Nanobody variants against a Sutterellaceae UPF0250 protein

The starting design is a 119-residue nanobody that sits across the helices and strands of its target, the UPF0250 protein DW133_05785 from Sutterellaceae. Every structure and outcome here is computed, and none rests on a measurement.

Target sequence: MTDKQNLIEEQDSLIEFPCDFPIKVMGASVPHFAETIGAAVRELVPDFDPTTITERKSTGNKYTALTVTVRATSRAQLDSIYLMLTSHPLVKIVL

Starting binder: EVQLVESGGGVVQPGGSLRLSCAASGSISSLEGMYWYRQAAGIERELIATIMKQGFILYVDSVKGRFTISRDNSENTMYLQMNSLRAEDTGLYYCAAVLEIGGDIFAYWGQGTLVTVSS

Backbone model:
């Protein structure tokens, strides 16, 4: 149980491409949050179907959680999607 | 409940190096990811690096190639090795951890450790 315990590196990825990669996106509960995030993802992934986004509102905390599943074809593409989402003004947390 | 304590900040000259630590206490079995943020005076707090439970590591462009995030699972500690430091890297560095428990997301933050890069 000591495999990779001391260090996790970028090249130690177990992700094989292409893959359907689920990204969890959290933000304040505002109107059209899912639509806005879906449109932003489509700018980077033109064949992304925003109707596949699932949405859950957090009780008591005023957050909306989206699951955005993207067909990622490379690590570079996945990185770009994550960076866009983490910098988006409506987004608080990306998992 | 999780508590995070950052350490390793200090004063260093440009071109120098520092290694930051983020020690977690409490149960992190539900950990989804850990993050380093920084905040300089007059600037919004910015994400600089993340390490997710599935091994996905991401850096923002301003630190890529200079900073390295790592995690020591045996000590529940995340590290940020910062090399080739510049004056622009000056700021308060925070770690954060995100857990998913029972379908809810919980974020925990450390107090921050100050990094000053000055000649």
């Amino acid at each position: 149980m000591t495999d990779k315990q001391n260090l996790i590196e970028e090249q130690d990825s177990l992700i094989e491409f292409p893959c359907d990669f689920p990204i969890k996106v959290m933000g304040a509960s505002v109107p059209h949050f899912a639509e806005t995030i879906g449109a932003a993802v489509r700018e980077l992934v033109p064949d992304f179907d925003p109707t596949t986004i699932t949405e859950r509102k957090s009780t008591g905390n005023k957050y909306t959680a989206l699951t955005v599943t993207v067909r990622a074809t490379s690590r570079a593409q996945l990185d770009s999607i994550y960076l866009m989402l983490t910098s988006h003004p409506l987004v608080k947390i990306v998992l | 409940e999780v508590q995070l304590v950052e350490s390793g900040g200090g004063v260093v000259q440009p071109g120098g190096s520092l290694r930051l630590s983020c020690a977690a206490s409490g149960s992190i079995s539900s950990l989804e990811g850990m993050y380093w943020y920084r905040q300089a005076a007059g600037i919004e707090r910015e994400l600089i690096a993340t390490i997710m439970k599935q091994g996905f590591i991401l850096y923002v462009d301003s630190v890529k190639g200079r900073f390295t995030i790592s995690r020591d699972n045996s000590e529940n500690t995340m590290y940020l090795q910062m090399n080739s430091l510049r004056a622009e890297d000056t700021g308060l560095y925070y770690c954060a951890a995100v857990l998913e428990i029972g379908g809810d997301i919980f974020a925990y933050w450390g107090q921050g450790t100050l990094v000053t890069v000055s000649s």

Numbering runs sequentially along each chain, without an antibody scheme. The binder's CDR2 lays Phe56 and Leu58 against a helical stretch of the target, from Arg75 to Leu83. Binder Glu32, Met52 and Val98 surround the target's last residue, Leu95, while binder Tyr35 hydrogen-bonds to the backbone of target Val94. In CDR3, Ile105 rests on target Met26, and Glu100 and Asp104 form salt bridges with target Lys24 and Arg56, respectively. Each variant is made by mutating the best binder so far, called the template.

1. Q: How does phenylalanine 56 to tyrosine look for binding? A: Promising: predicted binding improves, and this variant becomes the template. The CDR2 ring keeps its contacts with target Arg75, Leu78 and Tyr82, now also meets Ile15 and Phe21, and gains a hydrogen bond to Asp79. The added hydroxyl probably helps by giving that carboxylate a partner while the ring stays against the helix.

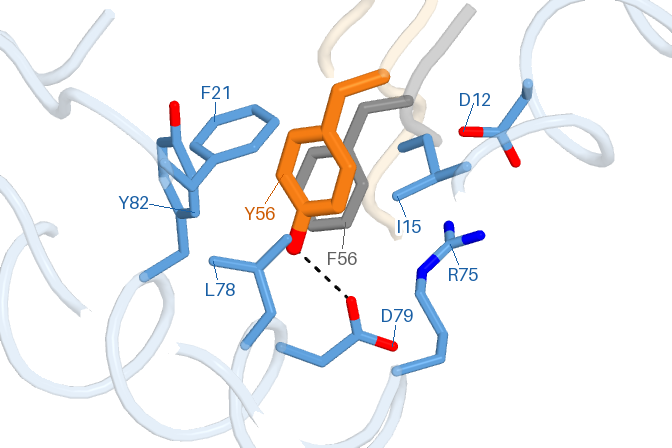
Phenylalanine 56 to tyrosine near target Arg75, Asp79 and Tyr82, with the old side chain gray, the new one orange and target residues blue. Throughout, dashed lines are the polar contacts of just the one model drawn; some don't hold up in repeat predictions, and the text doesn't count them.

2. Q: Is predicted binding lower or higher after glycine 33 to phenylalanine, tyrosine 56 to tryptophan and leucine 58 to isoleucine? A: Much lower, so the template stays. In the template, Gly33 of CDR1 grazes target Leu95, while Tyr56 and Leu58 of CDR2 both meet target Asp79 and Tyr82. The variant cannot be placed reliably, so its contacts are unknown. Larger rings may crowd the interface, but no single mutation can be blamed.

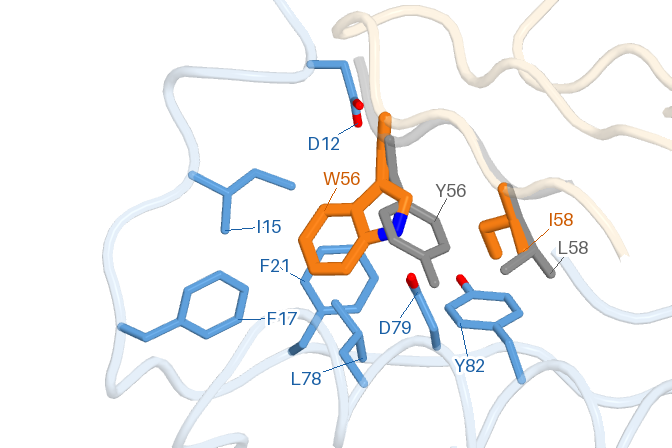
Tyrosine 56 to tryptophan and leucine 58 to isoleucine, laid onto the template's pose near target Leu78, Asp79 and Tyr82.

3. Q: Suppose we change isoleucine 105 to leucine. Would that be an upgrade for binding? A: No, the prediction is more of a wash, and Ile105 stays. This CDR3 isoleucine touches target Met26 and Tyr63, with a backbone hydrogen bond to the latter. Leucine keeps Met26 but trades Tyr63 for Lys24 and Leu95. The two similarly greasy side chains seem to cover different parts of one patch to about equal effect.

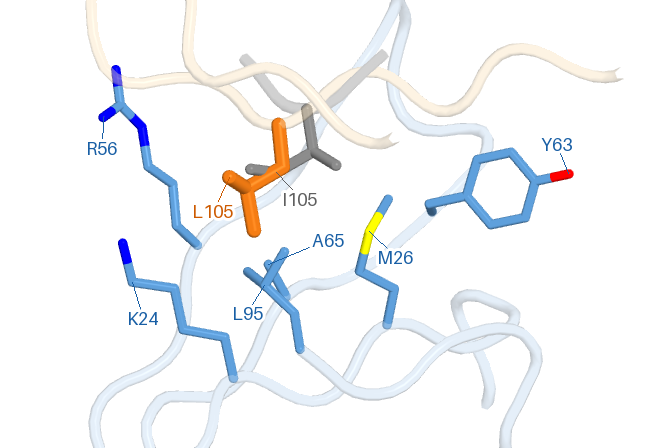
Isoleucine 105 to leucine among target Lys24, Met26, Tyr63 and Leu95.

4. Q: Is the variant with tyrosine 35 to glycine, tyrosine 56 to phenylalanine and valine 98 to proline predicted to bind more strongly? A: No, it is predicted to bind far more weakly and is set aside. In the template, Tyr35 hydrogen-bonds to target Val94, Tyr56 does so to Asp79, and Val98 lies against Ile93 and Leu95. No dependable pose emerges for the variant. Phenylalanine reverses the gain of variant 1, and glycine and proline may also unsettle the binder's fold, though their shares cannot be separated.

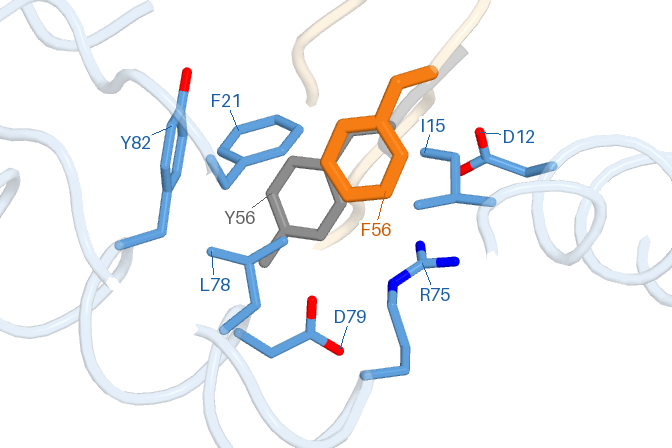
Tyrosine 56 to phenylalanine beside target Arg75, Asp79 and Tyr82.

5. Q: How do tyrosine 35 to phenylalanine, tyrosine 56 to valine and aspartate 104 to leucine look for binding? A: Very poor; predicted binding deteriorates sharply, and the template is kept. The mutations remove the polar groups that reach target Val94 and Asp79, along with the CDR3 carboxylate that engages target Arg56 and Thr59. Nonpolar side chains cannot make those bonds, which plausibly explains the combined loss, although the variant's position on the target is too uncertain to inspect.

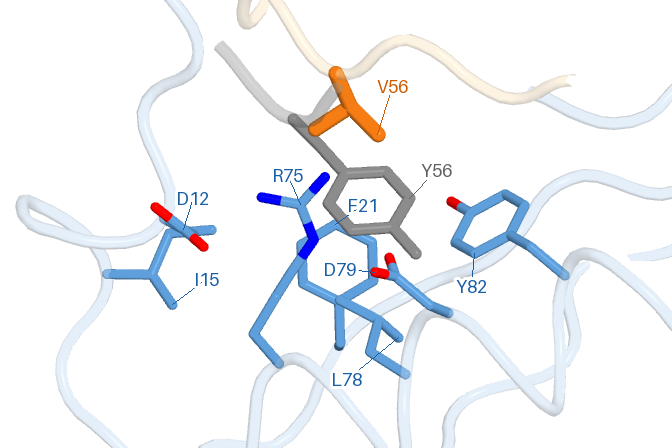
Tyrosine 56 to valine beside target Leu78, Asp79 and Tyr82.

6. Q: Is predicted binding lower or higher after alanine 107 to lysine? A: Higher, and Lys107 joins the template. Alanine at this CDR3 position only brushes target Ile93, whereas lysine settles against it. No salt bridge appears, so the gain may come from the hydrocarbon stretch of lysine covering a hydrophobic strand residue.

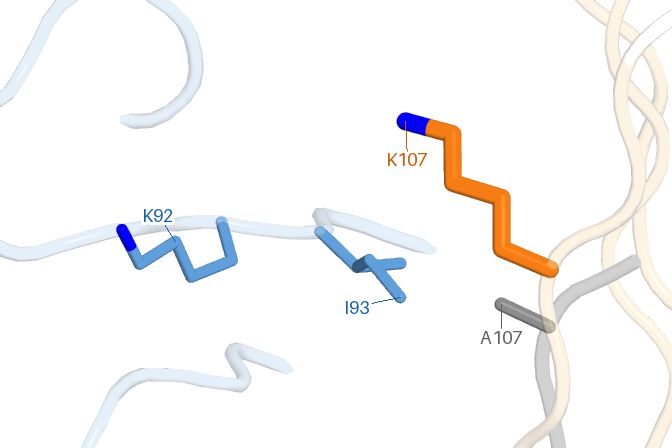
Alanine 107 to lysine next to target Lys92 and Ile93.

7. Q: Suppose we combine glutamate 32 to tryptophan, isoleucine 51 to asparagine and aspartate 104 to threonine. Would that be an upgrade? A: No, a large predicted downgrade, and none is kept. In CDR1, Trp32 retains contact with target Leu95 and adds Lys24, while binder Met52 gains target Tyr82. Thr104 still touches target Thr59 but loses aspartate's hydrogen bonds to its side chain and backbone. Position 51 in CDR2 has no lasting target contact either way. The lost bonds may matter, as may a polar residue disturbing the binder's own packing at 51, but neither is isolated.

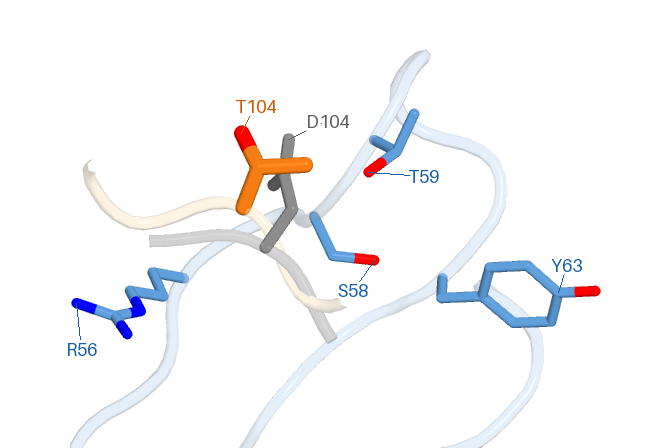
Aspartate 104 to threonine near target Arg56, Ser58, Thr59 and Tyr63.

8. Q: Is the leucine 58 to arginine variant predicted to bind more strongly? A: No, it is predicted to bind more weakly, so Leu58 stays. Leucine lies against target Asp79, Tyr82 and Leu83, whereas arginine only skims Arg75. The binder shifts, and although its Glu32 gains a salt bridge to target Lys24, its Tyr35, Leu47 and Val98 lose their respective contacts with target Val94, Thr86 and Ile93. Despite the nearby aspartate, this part of the helix seems to favor a hydrophobic partner.

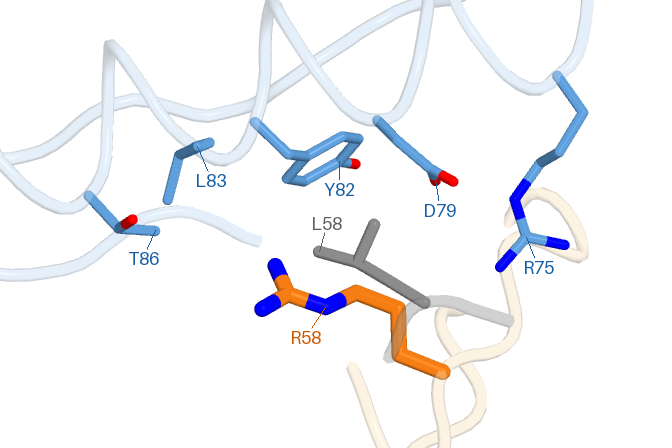
Leucine 58 to arginine near target Arg75, Asp79, Tyr82 and Leu83.

9. Q: How does valine 98 to leucine look for binding? A: Very poor; modelled binding falls steeply, and Val98 stays. Both side chains contact target Ile93 and Leu95 from CDR3, so the contacts do not explain the drop. Perhaps the longer leucine fits badly in a space suited to the compact, beta-branched valine.

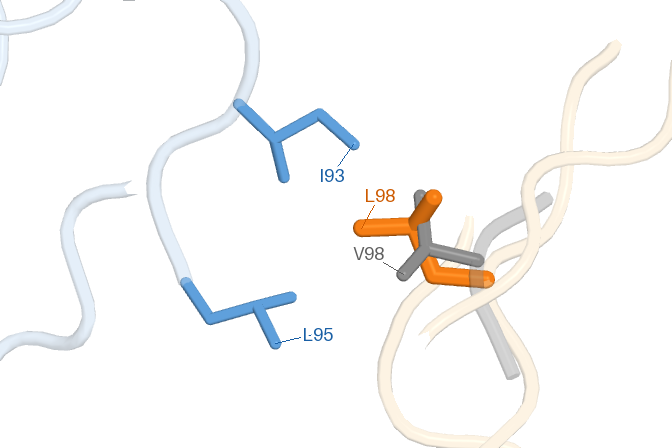
Valine 98 to leucine beside target Ile93 and Leu95.

10. Q: Is predicted binding lower or higher after glutamine 54 to serine, isoleucine 105 to tyrosine and phenylalanine 106 to tyrosine? A: Higher, and all three enter the template. Tyr105 keeps isoleucine's contacts with target Met26 and Tyr63, including the backbone hydrogen bond, and extends to Lys24 and Leu95. In CDR2, Ser54 gives up contact with target Phe21, while neither ring at 106 engages the target consistently. Elsewhere, binder Asp104 regains its salt bridge to target Arg56, and binder Tyr56 loses target Ile15. Broader coverage at 105 is a plausible cause, though this variant alone cannot establish it.

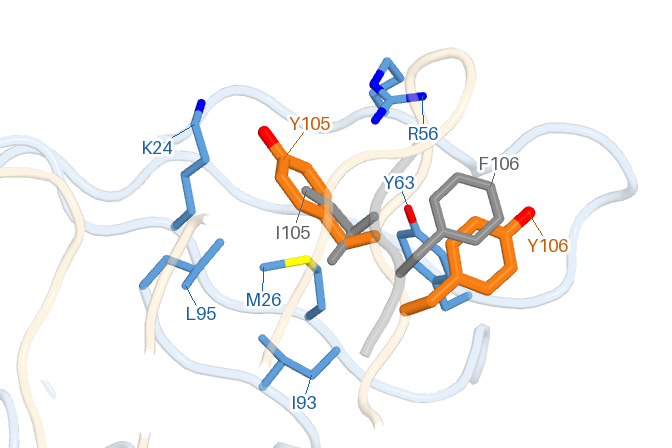
Isoleucine 105 to tyrosine and phenylalanine 106 to tyrosine, with target Lys24, Met26, Tyr63 and Leu95.

11. Q: Suppose we change tyrosine 105 to phenylalanine. Would that be an upgrade? A: No, it is computed to be a wash, and Tyr105 stays. Phenylalanine touches the same target residues and keeps the backbone hydrogen bond to Tyr63, which suggests the hydroxyl is dispensable here. A salt bridge also appears between binder Lys64 and target Asp79, without evident benefit.

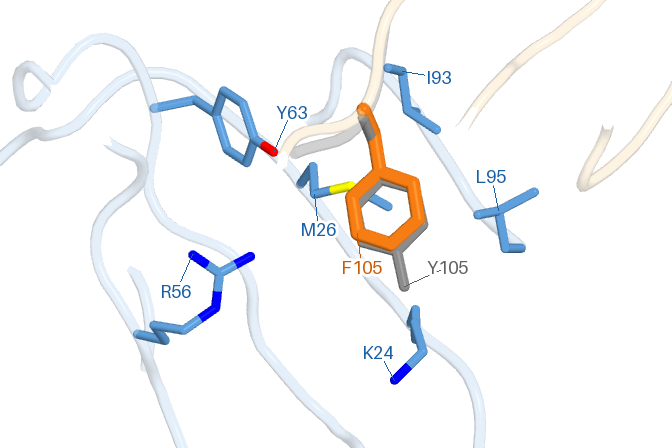
Tyrosine 105 to phenylalanine among target Lys24, Met26, Tyr63 and Leu95.

12. Q: Is the serine 54 to glutamine variant predicted to bind more strongly? A: No, it appears comparable, and Ser54 stays. Serine has no persistent contact with the target, and the restored glutamine makes only a glancing one with Phe21. This reversal suggests that position 54 contributes little to the gain in variant 10.

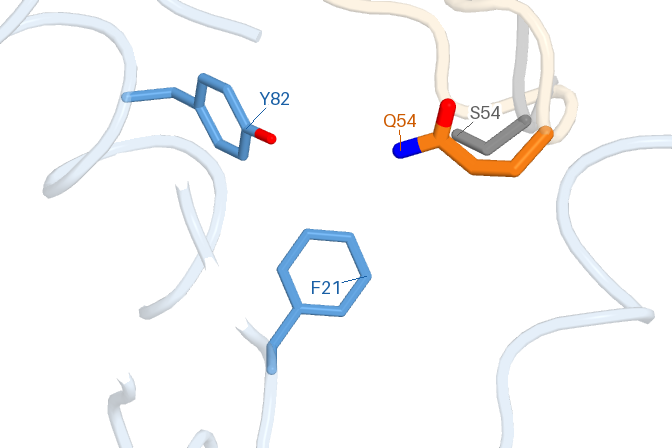
Serine 54 to glutamine near target Phe21 and Tyr82.

13. Q: How does lysine 107 to tyrosine look for binding? A: Poor; predicted binding deteriorates, so Lys107 stays. Both residues rest on target Ile93, leaving the difference unexplained by contacts. A flexible chain or a positive charge may suit this spot better than a rigid ring.

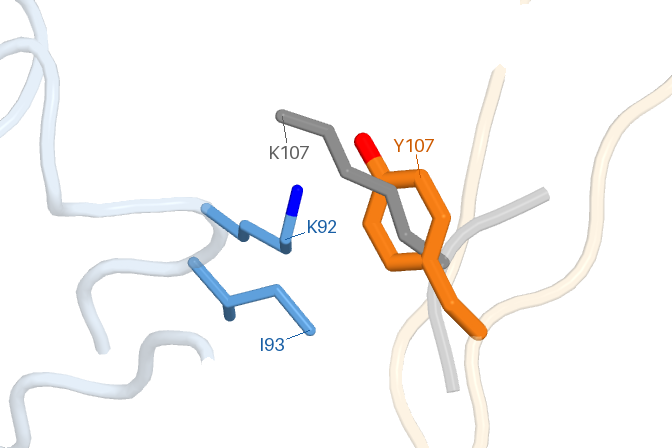
Lysine 107 to tyrosine next to target Lys92 and Ile93.

14. Q: Is predicted binding lower or higher after tyrosine 105 to isoleucine? A: Lower, and Tyr105 stays. Isoleucine holds on to target Met26 and Tyr63 and picks up Ile93, but loses Lys24 and Leu95. Binder Asp104 also sits less snugly on target Thr59, and a salt bridge from binder Glu100 to target Lys24 does not make up the difference. This single reversal supports a role for position 105 in variant 10, probably because a ring spans the patch that isoleucine and leucine each cover in part.

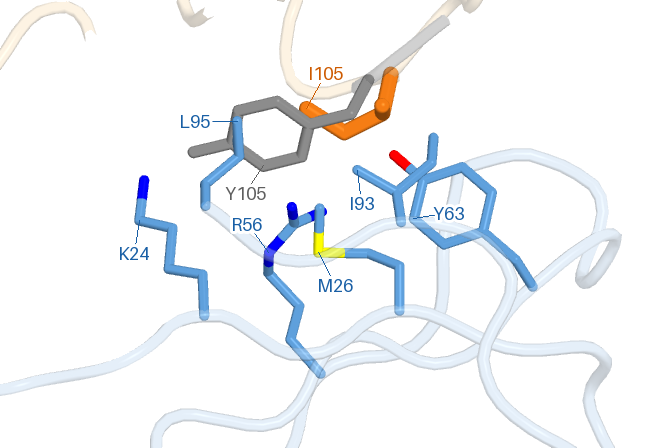
Tyrosine 105 to isoleucine among target Lys24, Met26, Tyr63, Ile93 and Leu95.

15. Q: Suppose we change glycine 33 to valine. Would that be an upgrade? A: No, a predicted downgrade, so Gly33 stays. Valine makes fuller contact with target Leu95 than glycine does, but binder Val98 loses that same residue, and binder Asp104 loses its packing against target Thr59. Binder Lys64 gains a salt bridge to target Asp79. The added CDR1 bulk appears to displace contacts worth more than those it brings.

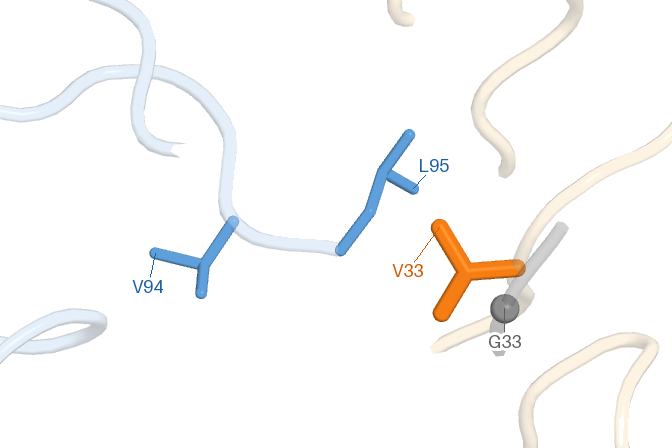
Glycine 33 to valine beside target Val94 and Leu95.

16. Q: Is the variant with glutamate 32 to leucine, leucine 58 to phenylalanine and tyrosine 105 to isoleucine predicted to bind more strongly? A: No, weaker binding is expected, and the template stands. Leu32 and Phe58 keep their predecessors' target partners, but Ile105 loses target Lys24 and Leu95. Binder Asp104 loses its salt bridge to target Arg56, while binder Thr50 and Lys64 gain contacts on the helix. Given variant 14, isoleucine could account for the decline, leaving the other two mutations' effects unresolved.

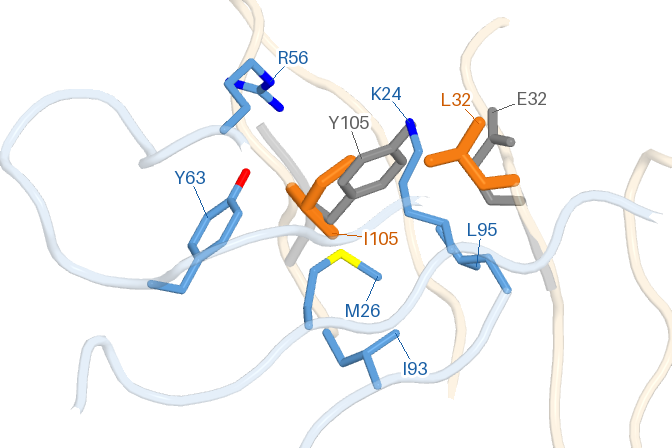
Tyrosine 105 to isoleucine and glutamate 32 to leucine, with target Lys24, Met26, Tyr63 and Leu95.

The best design overall is variant 10, which differs from the start by Ser54, Tyr56, Tyr105, Tyr106 and Lys107. It is predicted to bind far better than the starting design, with moderate confidence in the modelled interface.

Final binder: EVQLVESGGGVVQPGGSLRLSCAASGSISSLEGMYWYRQAAGIERELIATIMKSGYILYVDSVKGRFTISRDNSENTMYLQMNSLRAEDTGLYYCAAVLEIGGDYYKYWGQGTLVTVSS

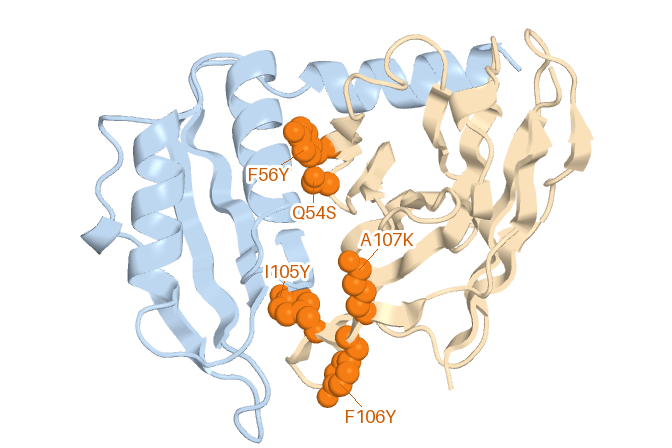
The whole final complex, with the target pale blue, the binder pale orange and side chains that differ from the start as orange spheres.

Against the target's helix, the predictions favor a tyrosine at binder position 56, able to hydrogen-bond to target Asp79, and a hydrophobic leucine at 58. Against the strands, they favor an aromatic ring at 105, either tyrosine or phenylalanine, spanning target Lys24, Met26, Tyr63 and Leu95. Around target Ile93 and Leu95, they favor a binder with glycine at 33, compact valine at 98 and lysine at 107. The hydrogen bonds of binder Tyr35 and Asp104 look worth preserving, though that evidence comes only from combined mutations. The changes to avoid are arginine at 58, extra bulk at 33 or 98, isoleucine in place of the ring at 105, and tyrosine at 107.